# Editing a minibinder against KdpE

The target is the bacterial two-component response regulator KdpE.

Target sequence: MDLGLPDGDGLTYIQDLRQWSAIPIIVLSARSSEEDKVAALDAGADDYLSKPFGISELLARVRVALRRHSGGSQESPLVNFADISVDLINRQVTRAGIDLHLTPIEFRLLSALLANAGKVITQRQLLNQVWGPNYVEHSHYLRIYMGHLRQKLESDPTRPQHLITETGVGYRFIP

Starting binder sequence: QPPPRRYILLFVRGEGGSFAAVIPADDDEETERFLRRLARAVNDGDDDEDIRAILLRLAAARRRQ

The two are predicted to dock like this:
């Protein structure tokens, strides 16, 4: 398949492609409609970037999409970044080979971020996933626990390299 | 045996039309350069024809490998 699509809605193209291909799909858009974003993701796109977006962000999104499609080779219970190792099955975390204690909430928060590496997760989504639907307005809990994770996992908690705030939106884990 | 070549579909929604290209997703400087040009063109609101030209060059570079 080469360049160019027939006139009309490109979303049907994505839907049709998904019936026979799992190729990673990233949408880049000069439009900033929230409806277009949701529709593209629902059609099967792996990510959607609307302008303005950074070049490093695009490259990171490409890398994440490729990892998700190539990472099905086995149960991979270990996630590693910097000197941190996370065992998602046994719920164990080490830093430089030494056991590092996380509370149950801290581990659930970390797990949610790791499962979506490279992808922004909104404050509402994280609160819902970690504390439940009755807590989606309690953003101060999320900020506190993100601070705890940064203190335990980042080499400089005030300048995080892995647990990134996406201002006004939520958080992103960068491996 | 080398790992399988990895590909990604970039679906670009311009101001008036949509374009798609399958590109090699290996970490090389030529691919990064074209992705950089593409990102800049979309951010700047370049014409669909200019965006399509960038995608065509990326596809052509893939053929030479």
């Amino acid at each position: 398949m080469d360049l160019g699509l027939p006139d009309g809605d490109g979303l049907t193209y994505i839907q049709d492609l998904r019936q026979w291909s799992a190729i990673p799909i990233i949408v880049l858009s000069a439009r900033s409609s929230e409806e277009d974003k949701v529709a593209a993701l629902d059609a099967g796109a792996d990510d959607y970037l609307s302008k303005p977006f950074g070049i490093s962000e695009l490259l990171a999104r490409v890398r994440v999409a490729l990892r998700r499609h190539s990472g099905g080779s086995q149960e991979s219970p270990l996630v590693n970044f910097a000197d941190i190792s996370v065992d998602l099955i046994n719920r164990q975390v080490t830093r430089a080979g030494i056991d590092l204690h996380l509370t149950p909430i801290e581990f659930r928060l970390l797990s949610a971020l790791l499962a979506n590496a490279g992808k922004v997760i909104t404050q509402r989504q994280l609160l819902n996933q970690v504390w439940g639907p009755n807590y989606v307005e309690h953003s101060h809990y999320l900020r506190i626990y993100m601070g705890h994770l940064r203190q335990k996992l980042e080499s400089d908690p005030t300048r995080p390299q892995h647990l990134i705030t996406e201002t006004g939106v939520g958080y992103r884990f960068i491996p | 045996q080398p790992p399988p070549r990895r590909y990604i579909l970039l679906f670009v929604r311009g101001e008036g039309g949509s374009f798609a290209a399958v590109i090699p997703a290996d970490d090389d400087e030529e691919t990064e350069r074209f992705l950089r040009r593409l990102a800049r063109a979309v951010n700047d609101g370049d014409d669909d024809e200019d965006i399509r030209a960038i995608l065509l060059r990326l596809a052509a570079a893939r053929r030479r490998q």

All structures and binding effects described here are predicted by computation, and none has been measured.

## Trial 1

The edits are L9A, V22M and R36K. On the binder's first strand, Leu9 packs against the target's Ile23 and Ile25. Val22, on the second strand, also meets Ile23, and Arg36, on the first helix, meets Ile55.

Predicted affinity is essentially unchanged, so the starting design remains the incumbent, the best so far. Ala9 loses Ile23 but keeps its backbone hydrogen bonds to the target's Pro24 and Ile26, while Met22 and Lys36 inherit their predecessors' contacts. Strand pairing may matter more than bulk at position 9.

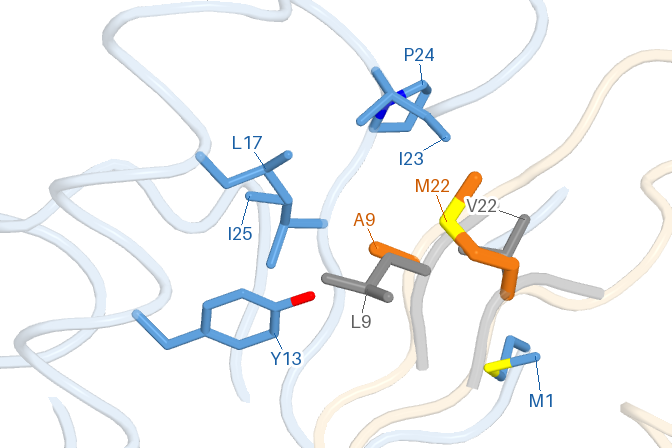
L9A and V22M near the target's Ile23 and Ile25, with old side chains gray, new ones orange and target residues blue. Throughout, dashed lines are the polar contacts of just the one model drawn; a bond that most other predictions lack is treated as absent in the text.

## Trial 2

E32F and N43M alter the first helix. Glu32 lies against the target's Leu59, while Asn43 touches Pro52 and hydrogen bonds to the backbone of Phe53.

The pair is predicted to destabilize the complex severely and is discarded. No reliable binding arrangement emerges. Methionine cannot reproduce the asparagine's hydrogen bond, a plausible cause, though Phe32 may share the blame.

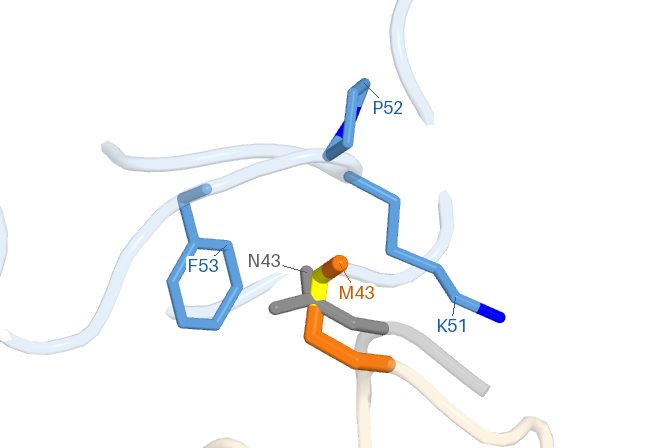
N43M beside the target's Lys51, Pro52 and Phe53.

## Trial 3

E32Q neutralizes the glutamate resting on the target's Leu59. R62E reverses a charge near the binder's C-terminus, where Arg62 grazes the target's Met1 and Asp2.

The variant ranks level with the incumbent, which stays. Neither new residue holds a lasting contact, suggesting that the old ones contribute little.

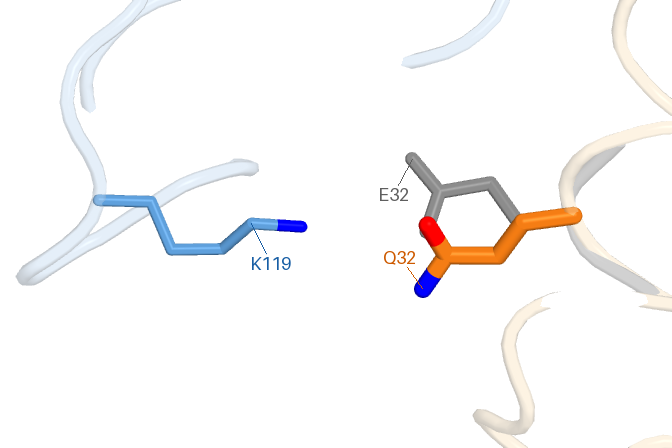
E32Q and the target's Lys119, with the old binder overlaid on the new pose.

## Trial 4

This trial combines R13A, E32Y and L56P. Arg13, on the first strand, packs against the target's Val27 and Ser29 and makes backbone hydrogen bonds with Leu28 and Ala30. Glu32 touches the target's Leu59, and Leu56, in the second helix, has no regular partner.

The result is expected to be a weaker binder and is dropped. Ala13 loses the Val27 contact and the bond to Ala30, while Tyr32 retains Leu59. Shorter strand pairing could be responsible, as could a proline disrupting the helix.

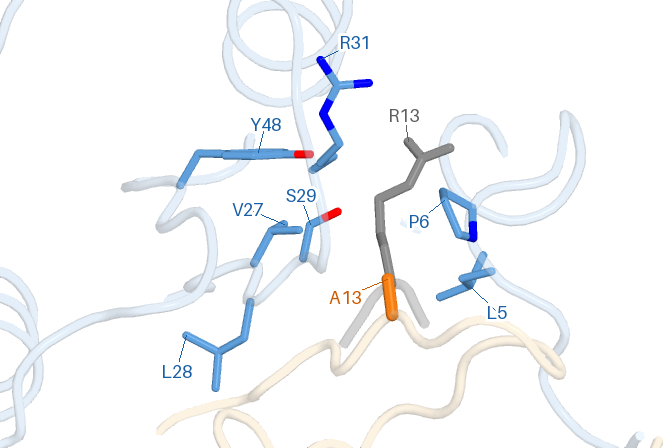
R13A near the target's Val27, Leu28 and Ser29.

## Trial 5

F11M replaces a first-strand ring that sits among the target's Leu5, Gly10, Tyr13, Ile14 and Val27. L55I changes a second-helix residue with no consistent target contact.

Predicted affinity holds steady, and the incumbent is retained. Met11 keeps these neighbors except Tyr13, and its backbone still pairs with the target's Ile26 and Leu28. This greasy patch apparently does not require an aromatic ring.

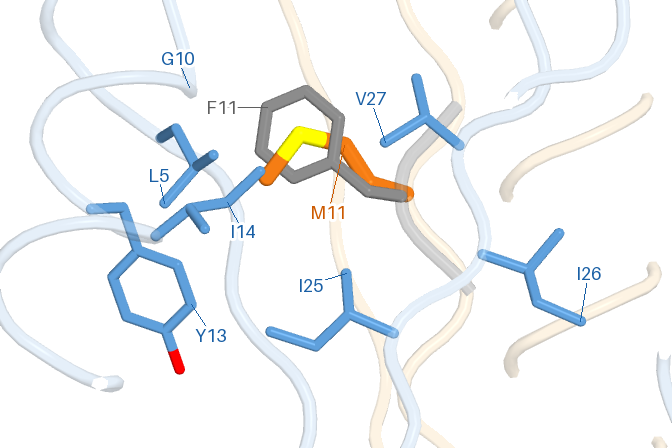
F11M among the target's Leu5, Tyr13, Ile14 and Val27.

## Trial 6

L9A and L10E change adjacent strand residues. Leu9 packs against the target's Ile23 and Ile25, whereas Leu10 only brushes Ile26.

This variant underperforms badly in silico and is rejected. The prediction settles on no dependable pose. Since Ala9 is tolerated in trial 1, suspicion falls on Glu10, whose charge may suit neither the nonpolar target surface nor the binder's own core.

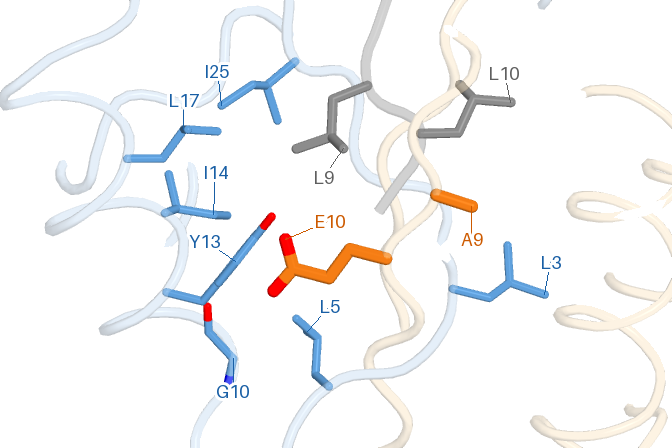
L9A and L10E overlaid on the earlier design's pose, near the target's Tyr13, Leu17 and Ile25.

## Trial 7

Y7F and R13I both fall on the first strand. Tyr7 skims the target's Ile23, Pro24 and Leu66. Arg13 lies over Val27 and Ser29, close to the like charge of the target's Arg31.

The ranking scarcely moves, so neither edit is kept. Phe7 remains peripheral, and Ile13 preserves the packing and both backbone bonds. Position 13 seems able to do without a charge, provided the side chain supports the strand.

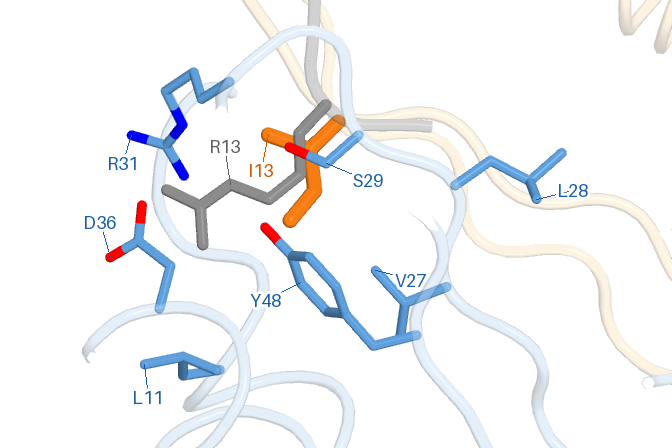
R13I near the target's Val27, Ser29 and Arg31.

## Trial 8

F11W enlarges the ring nestled between the target's Leu5, Tyr13, Ile14 and Val27. R62H replaces the arginine that grazes Met1 and Asp2.

The complex is predicted to be about as stable as before, and the incumbent stands. Trp11 has the same partners as phenylalanine, while His62 has no persistent contact. The extra bulk appears to fit without adding anything.

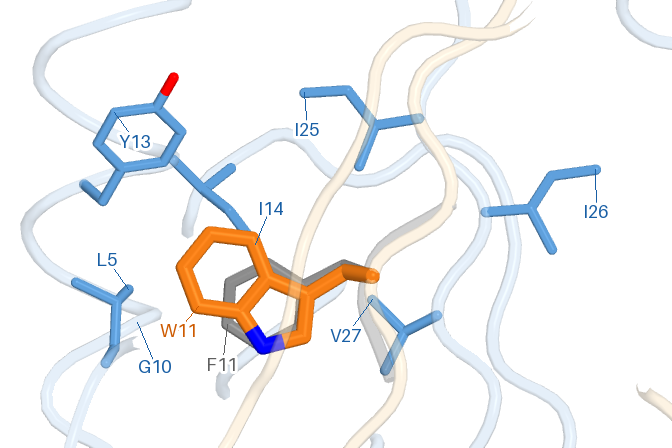
F11W among the target's Leu5, Tyr13, Ile14 and Val27.

## Trial 9

The edits are R13H, R36V and L38W. Arg13 pairs with the end of the target's strand at Leu28 and Ala30. On the binder's first helix, Arg36 meets the target's Ile55 and Leu38 meets Leu28.

Predicted affinity decreases, and the edits are set aside. The modelled placement is too uncertain to show a cause. Tryptophan might crowd the junction of helix and strand, but the edits cannot be separated.

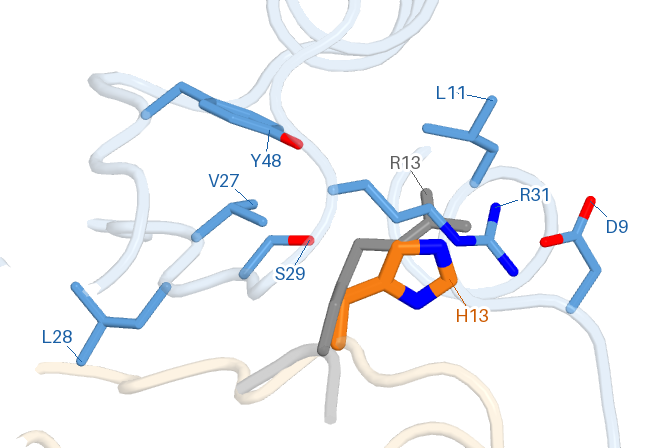
R13H near the target's Val27, Ser29 and Arg31.

## Trial 10

R6Q changes a loop residue in faint contact with the target's Leu66 and Ser70. A39T changes a first-helix residue that packs against Phe53.

Together they are predicted to stabilize the complex, and this design becomes the incumbent. Gln6 settles against the target's Leu66, and Thr39 reaches Gly54 as well as Phe53. Closer packing at either site could explain the gain.

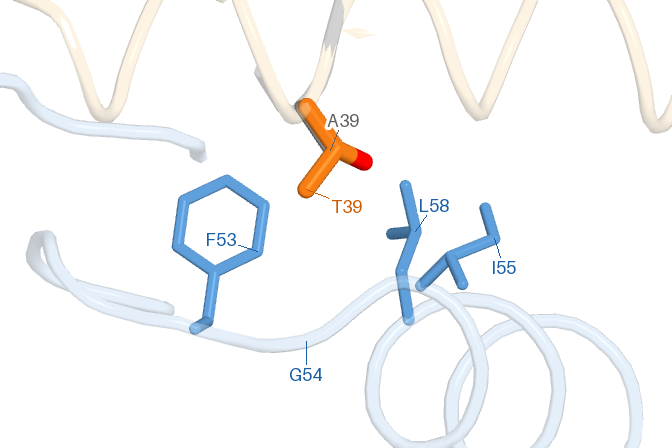
A39T beside the target's Phe53 and Gly54.

## Trial 11

F11V, V22Q and L35M come next. In the incumbent, Phe11 touches the target's Gly10, Tyr13 and Val27, and Val22 touches Ile23. Leu35, on the first helix, sits loosely by Ile55, Leu58 and Leu59.

The variant outperforms the incumbent in silico and replaces it. Val11 packs against the target's Ile14 and Val27, Gln22 keeps Ile23, and Met35 engages Leu58. The binder's Ser18 now reaches the target's Leu5, and Arg13 hydrogen bonds to Tyr48. A compact, strand-favoring valine may let the surfaces approach, although no edit is tested alone.

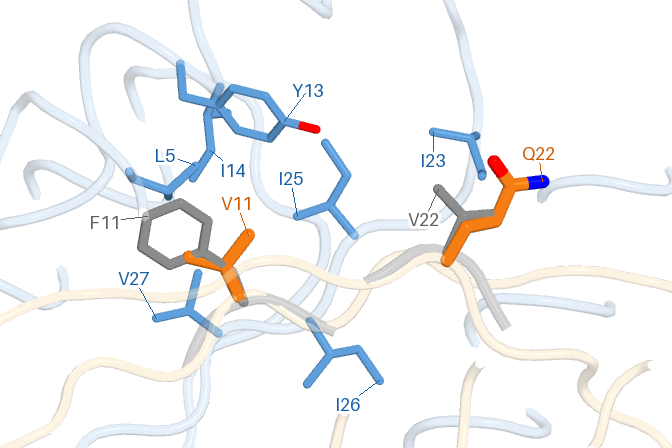
F11V and V22Q near the target's Ile14, Ile23 and Val27.

## Trial 12

P24G alters a second-strand residue without a steady target partner. V42I enlarges a first-helix residue lying against the target's Ala30 and Phe53.

No clear change in affinity is predicted, and the incumbent stays. Ile42 also reaches the target's Leu28, while Gly24 remains uninvolved. An added contact need not bring a net gain.

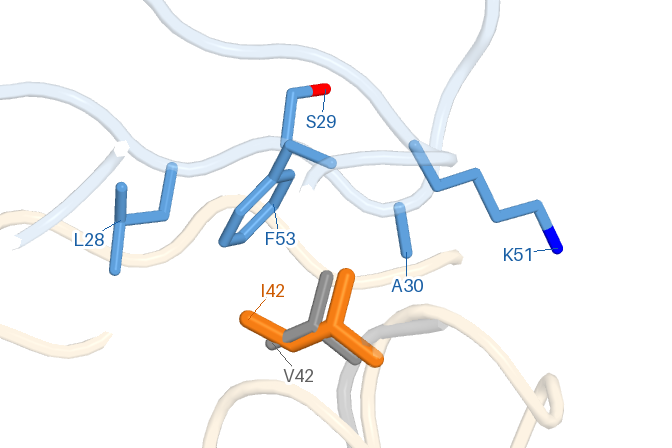
V42I among the target's Leu28, Ala30 and Phe53.

## Trial 13

L9V shortens the strand residue now touching the target's Tyr13, Ile23 and Ile25. G14T replaces a loop glycine whose backbone hydrogen bonds to the target's Arg31.

Predicted affinity increases, and both edits enter the incumbent. Val9 trades Ile25 for Leu17, and the binder's Ser18 gains a hydrogen bond to the backbone of the target's Gly10. Thr14 loses the Arg31 bond and only brushes Ala30. Valine's preference for strands may help, though threonine could also act by shaping the loop.

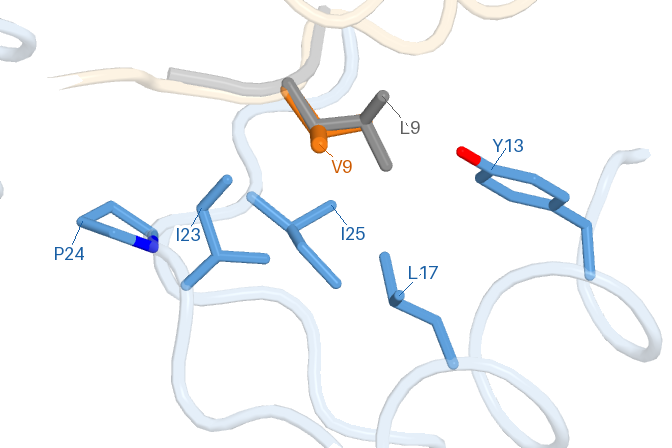
L9V among the target's Tyr13, Leu17 and Ile23.

## Trial 14

E49A and L56A trim the second helix. Glu49 has no lasting target contact, while Leu56 now rests on the target's Leu3.

The variant ranks alongside the incumbent and is not adopted. Ala49 stays clear of the target and Ala56 just reaches Leu3, so this packing looks dispensable.

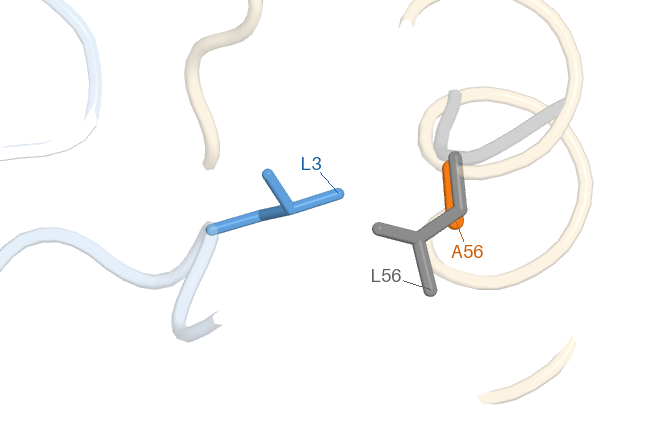
L56A and the target's Leu3, with the old binder overlaid on the new pose.

## Trial 15

V9L and V11R exchange two strand valines. Val9 touches the target's Tyr13, Leu17 and Ile23, and Val11 touches Tyr13 and Val27.

The design ranks lower in silico, so the valines stay. Leu9 loses Leu17 and Ile23. Arg11 forms a salt bridge with the target's Asp7 but gives up Tyr13 and Val27, and the binder's Ser18 loses its backbone bond to Leu5. A long, charged side chain probably suits this nonpolar patch poorly, though the return to leucine may also cost something.

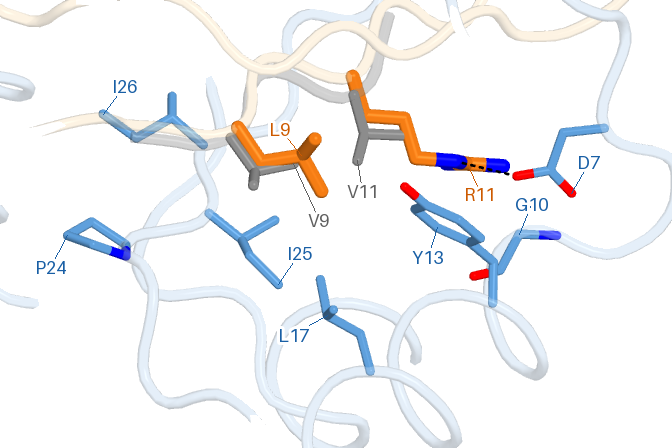
V11R and V9L near the target's Asp7, Tyr13 and Leu17.

## Trial 16

Y7E puts a charge where Tyr7 skims the target's Ile23, Pro24 and Leu66. T39A restores alanine where Thr39 meets Phe53 and Gly54.

Predicted affinity is about the same, leaving the incumbent in place. Glu7 stays marginal, and Ala39 keeps only Phe53. The Gly54 contact therefore seems inessential, which cautions against crediting threonine alone for trial 10.

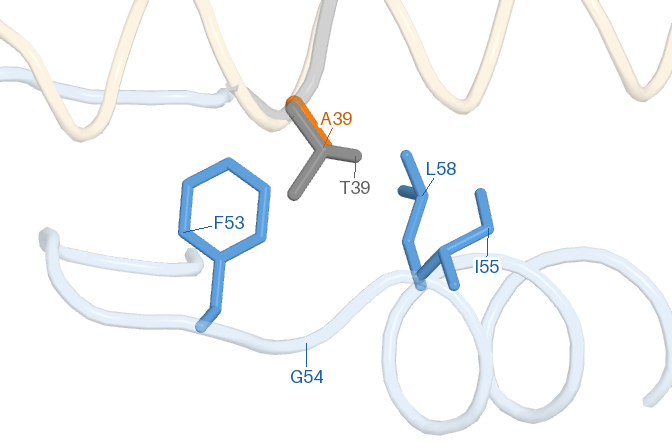
T39A beside the target's Phe53 and Gly54.

## Trial 17

Y7F removes the hydroxyl from the tyrosine bordering the target's Ile23, and R36H replaces the helix arginine lying on Ile55.

The variant ties with the incumbent in silico and is not carried forward. Both new residues keep the old contacts, suggesting tolerant sites. New backbone hydrogen bonds from the binder's Thr14 and Gly17 to the target's Arg31 bring no evident benefit.

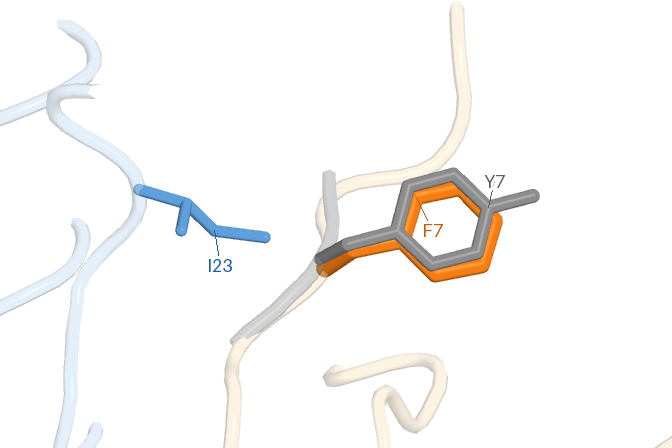
Y7F beside the target's Ile23.

## Trial 18

The edits are Q6I and A20Y. Gln6 packs against the target's Leu66 and hydrogen bonds to Ser70. Ala20, on the second strand, pairs its backbone with the target's Leu3 and touches Leu5 and Tyr13.

A weaker binder is expected, and the incumbent is kept. Ile6 retains Leu66 but cannot make the side-chain bond to Ser70. Tyr20 holds only Tyr13, and the backbone bonds to the target's Leu3 and Leu5 both disappear. The large ring probably pries these segments apart, with the lost Ser70 bond perhaps adding to the penalty.

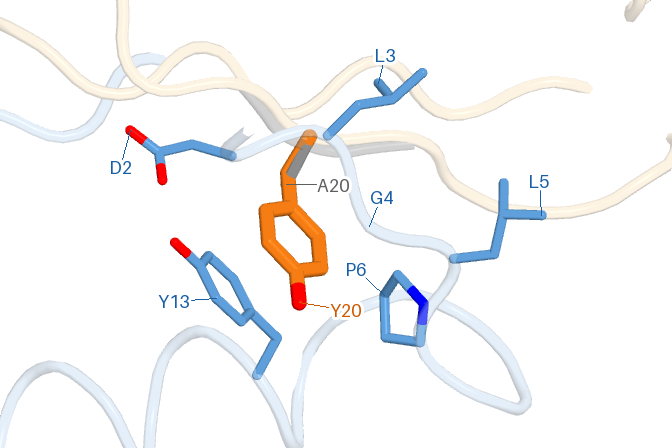
A20Y near the target's Leu3, Leu5 and Tyr13.

## What the predictions favor

The best design comes from trial 13 and carries R6Q, L9V, F11V, G14T, V22Q, L35M and A39T. It ranks far higher than the start in silico, with a confidently predicted interface.

Final binder sequence: QPPPRQYIVLVVRTEGGSFAAQIPADDDEETERFMRRLTRAVNDGDDDEDIRAILLRLAAARRRQ

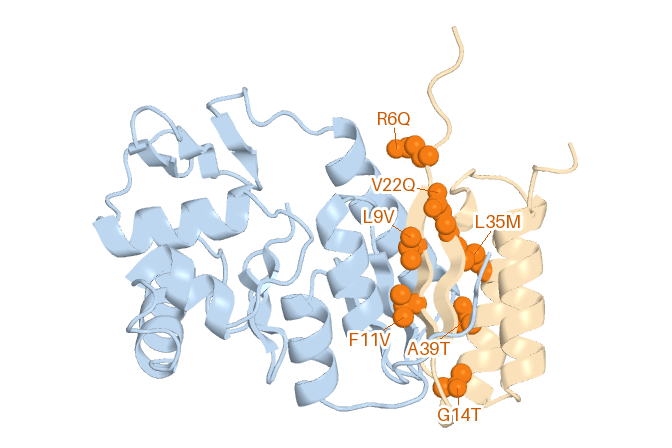
The final complex, with the target pale blue, the binder pale orange and side chains that differ from the start as orange spheres.

Above all, the predictions favor backbone pairing. Binder positions 9, 11 and 13 pair with the target from Pro24 to Ala30, and positions 18 and 20 pair with Leu5 and Leu3. The best design has compact valines at 9 and 11 and a small alanine at 20. Its Arg13 finds a salt bridge with the target's Asp36 and a hydrogen bond to Tyr48, although isoleucine serves equally in an earlier background.

The binder's first helix covers the target's Leu28, Phe53 and Leu59 with nonpolar side chains at 35, 38 and 42, alongside a small residue at 39. At the edges, polar Asn43 and Gln6 hydrogen bond to the target's Phe53 backbone and Ser70. Binder positions 7, 49 and 62 appear permissive.

Because every loss involves several edits, the warnings are inferences. The predictions argue against charge at binder positions 10 and 11, large rings at 20 and 38, proline within the second helix, and nonpolar replacements for the hydrogen-bonding side chains at 6 and 43.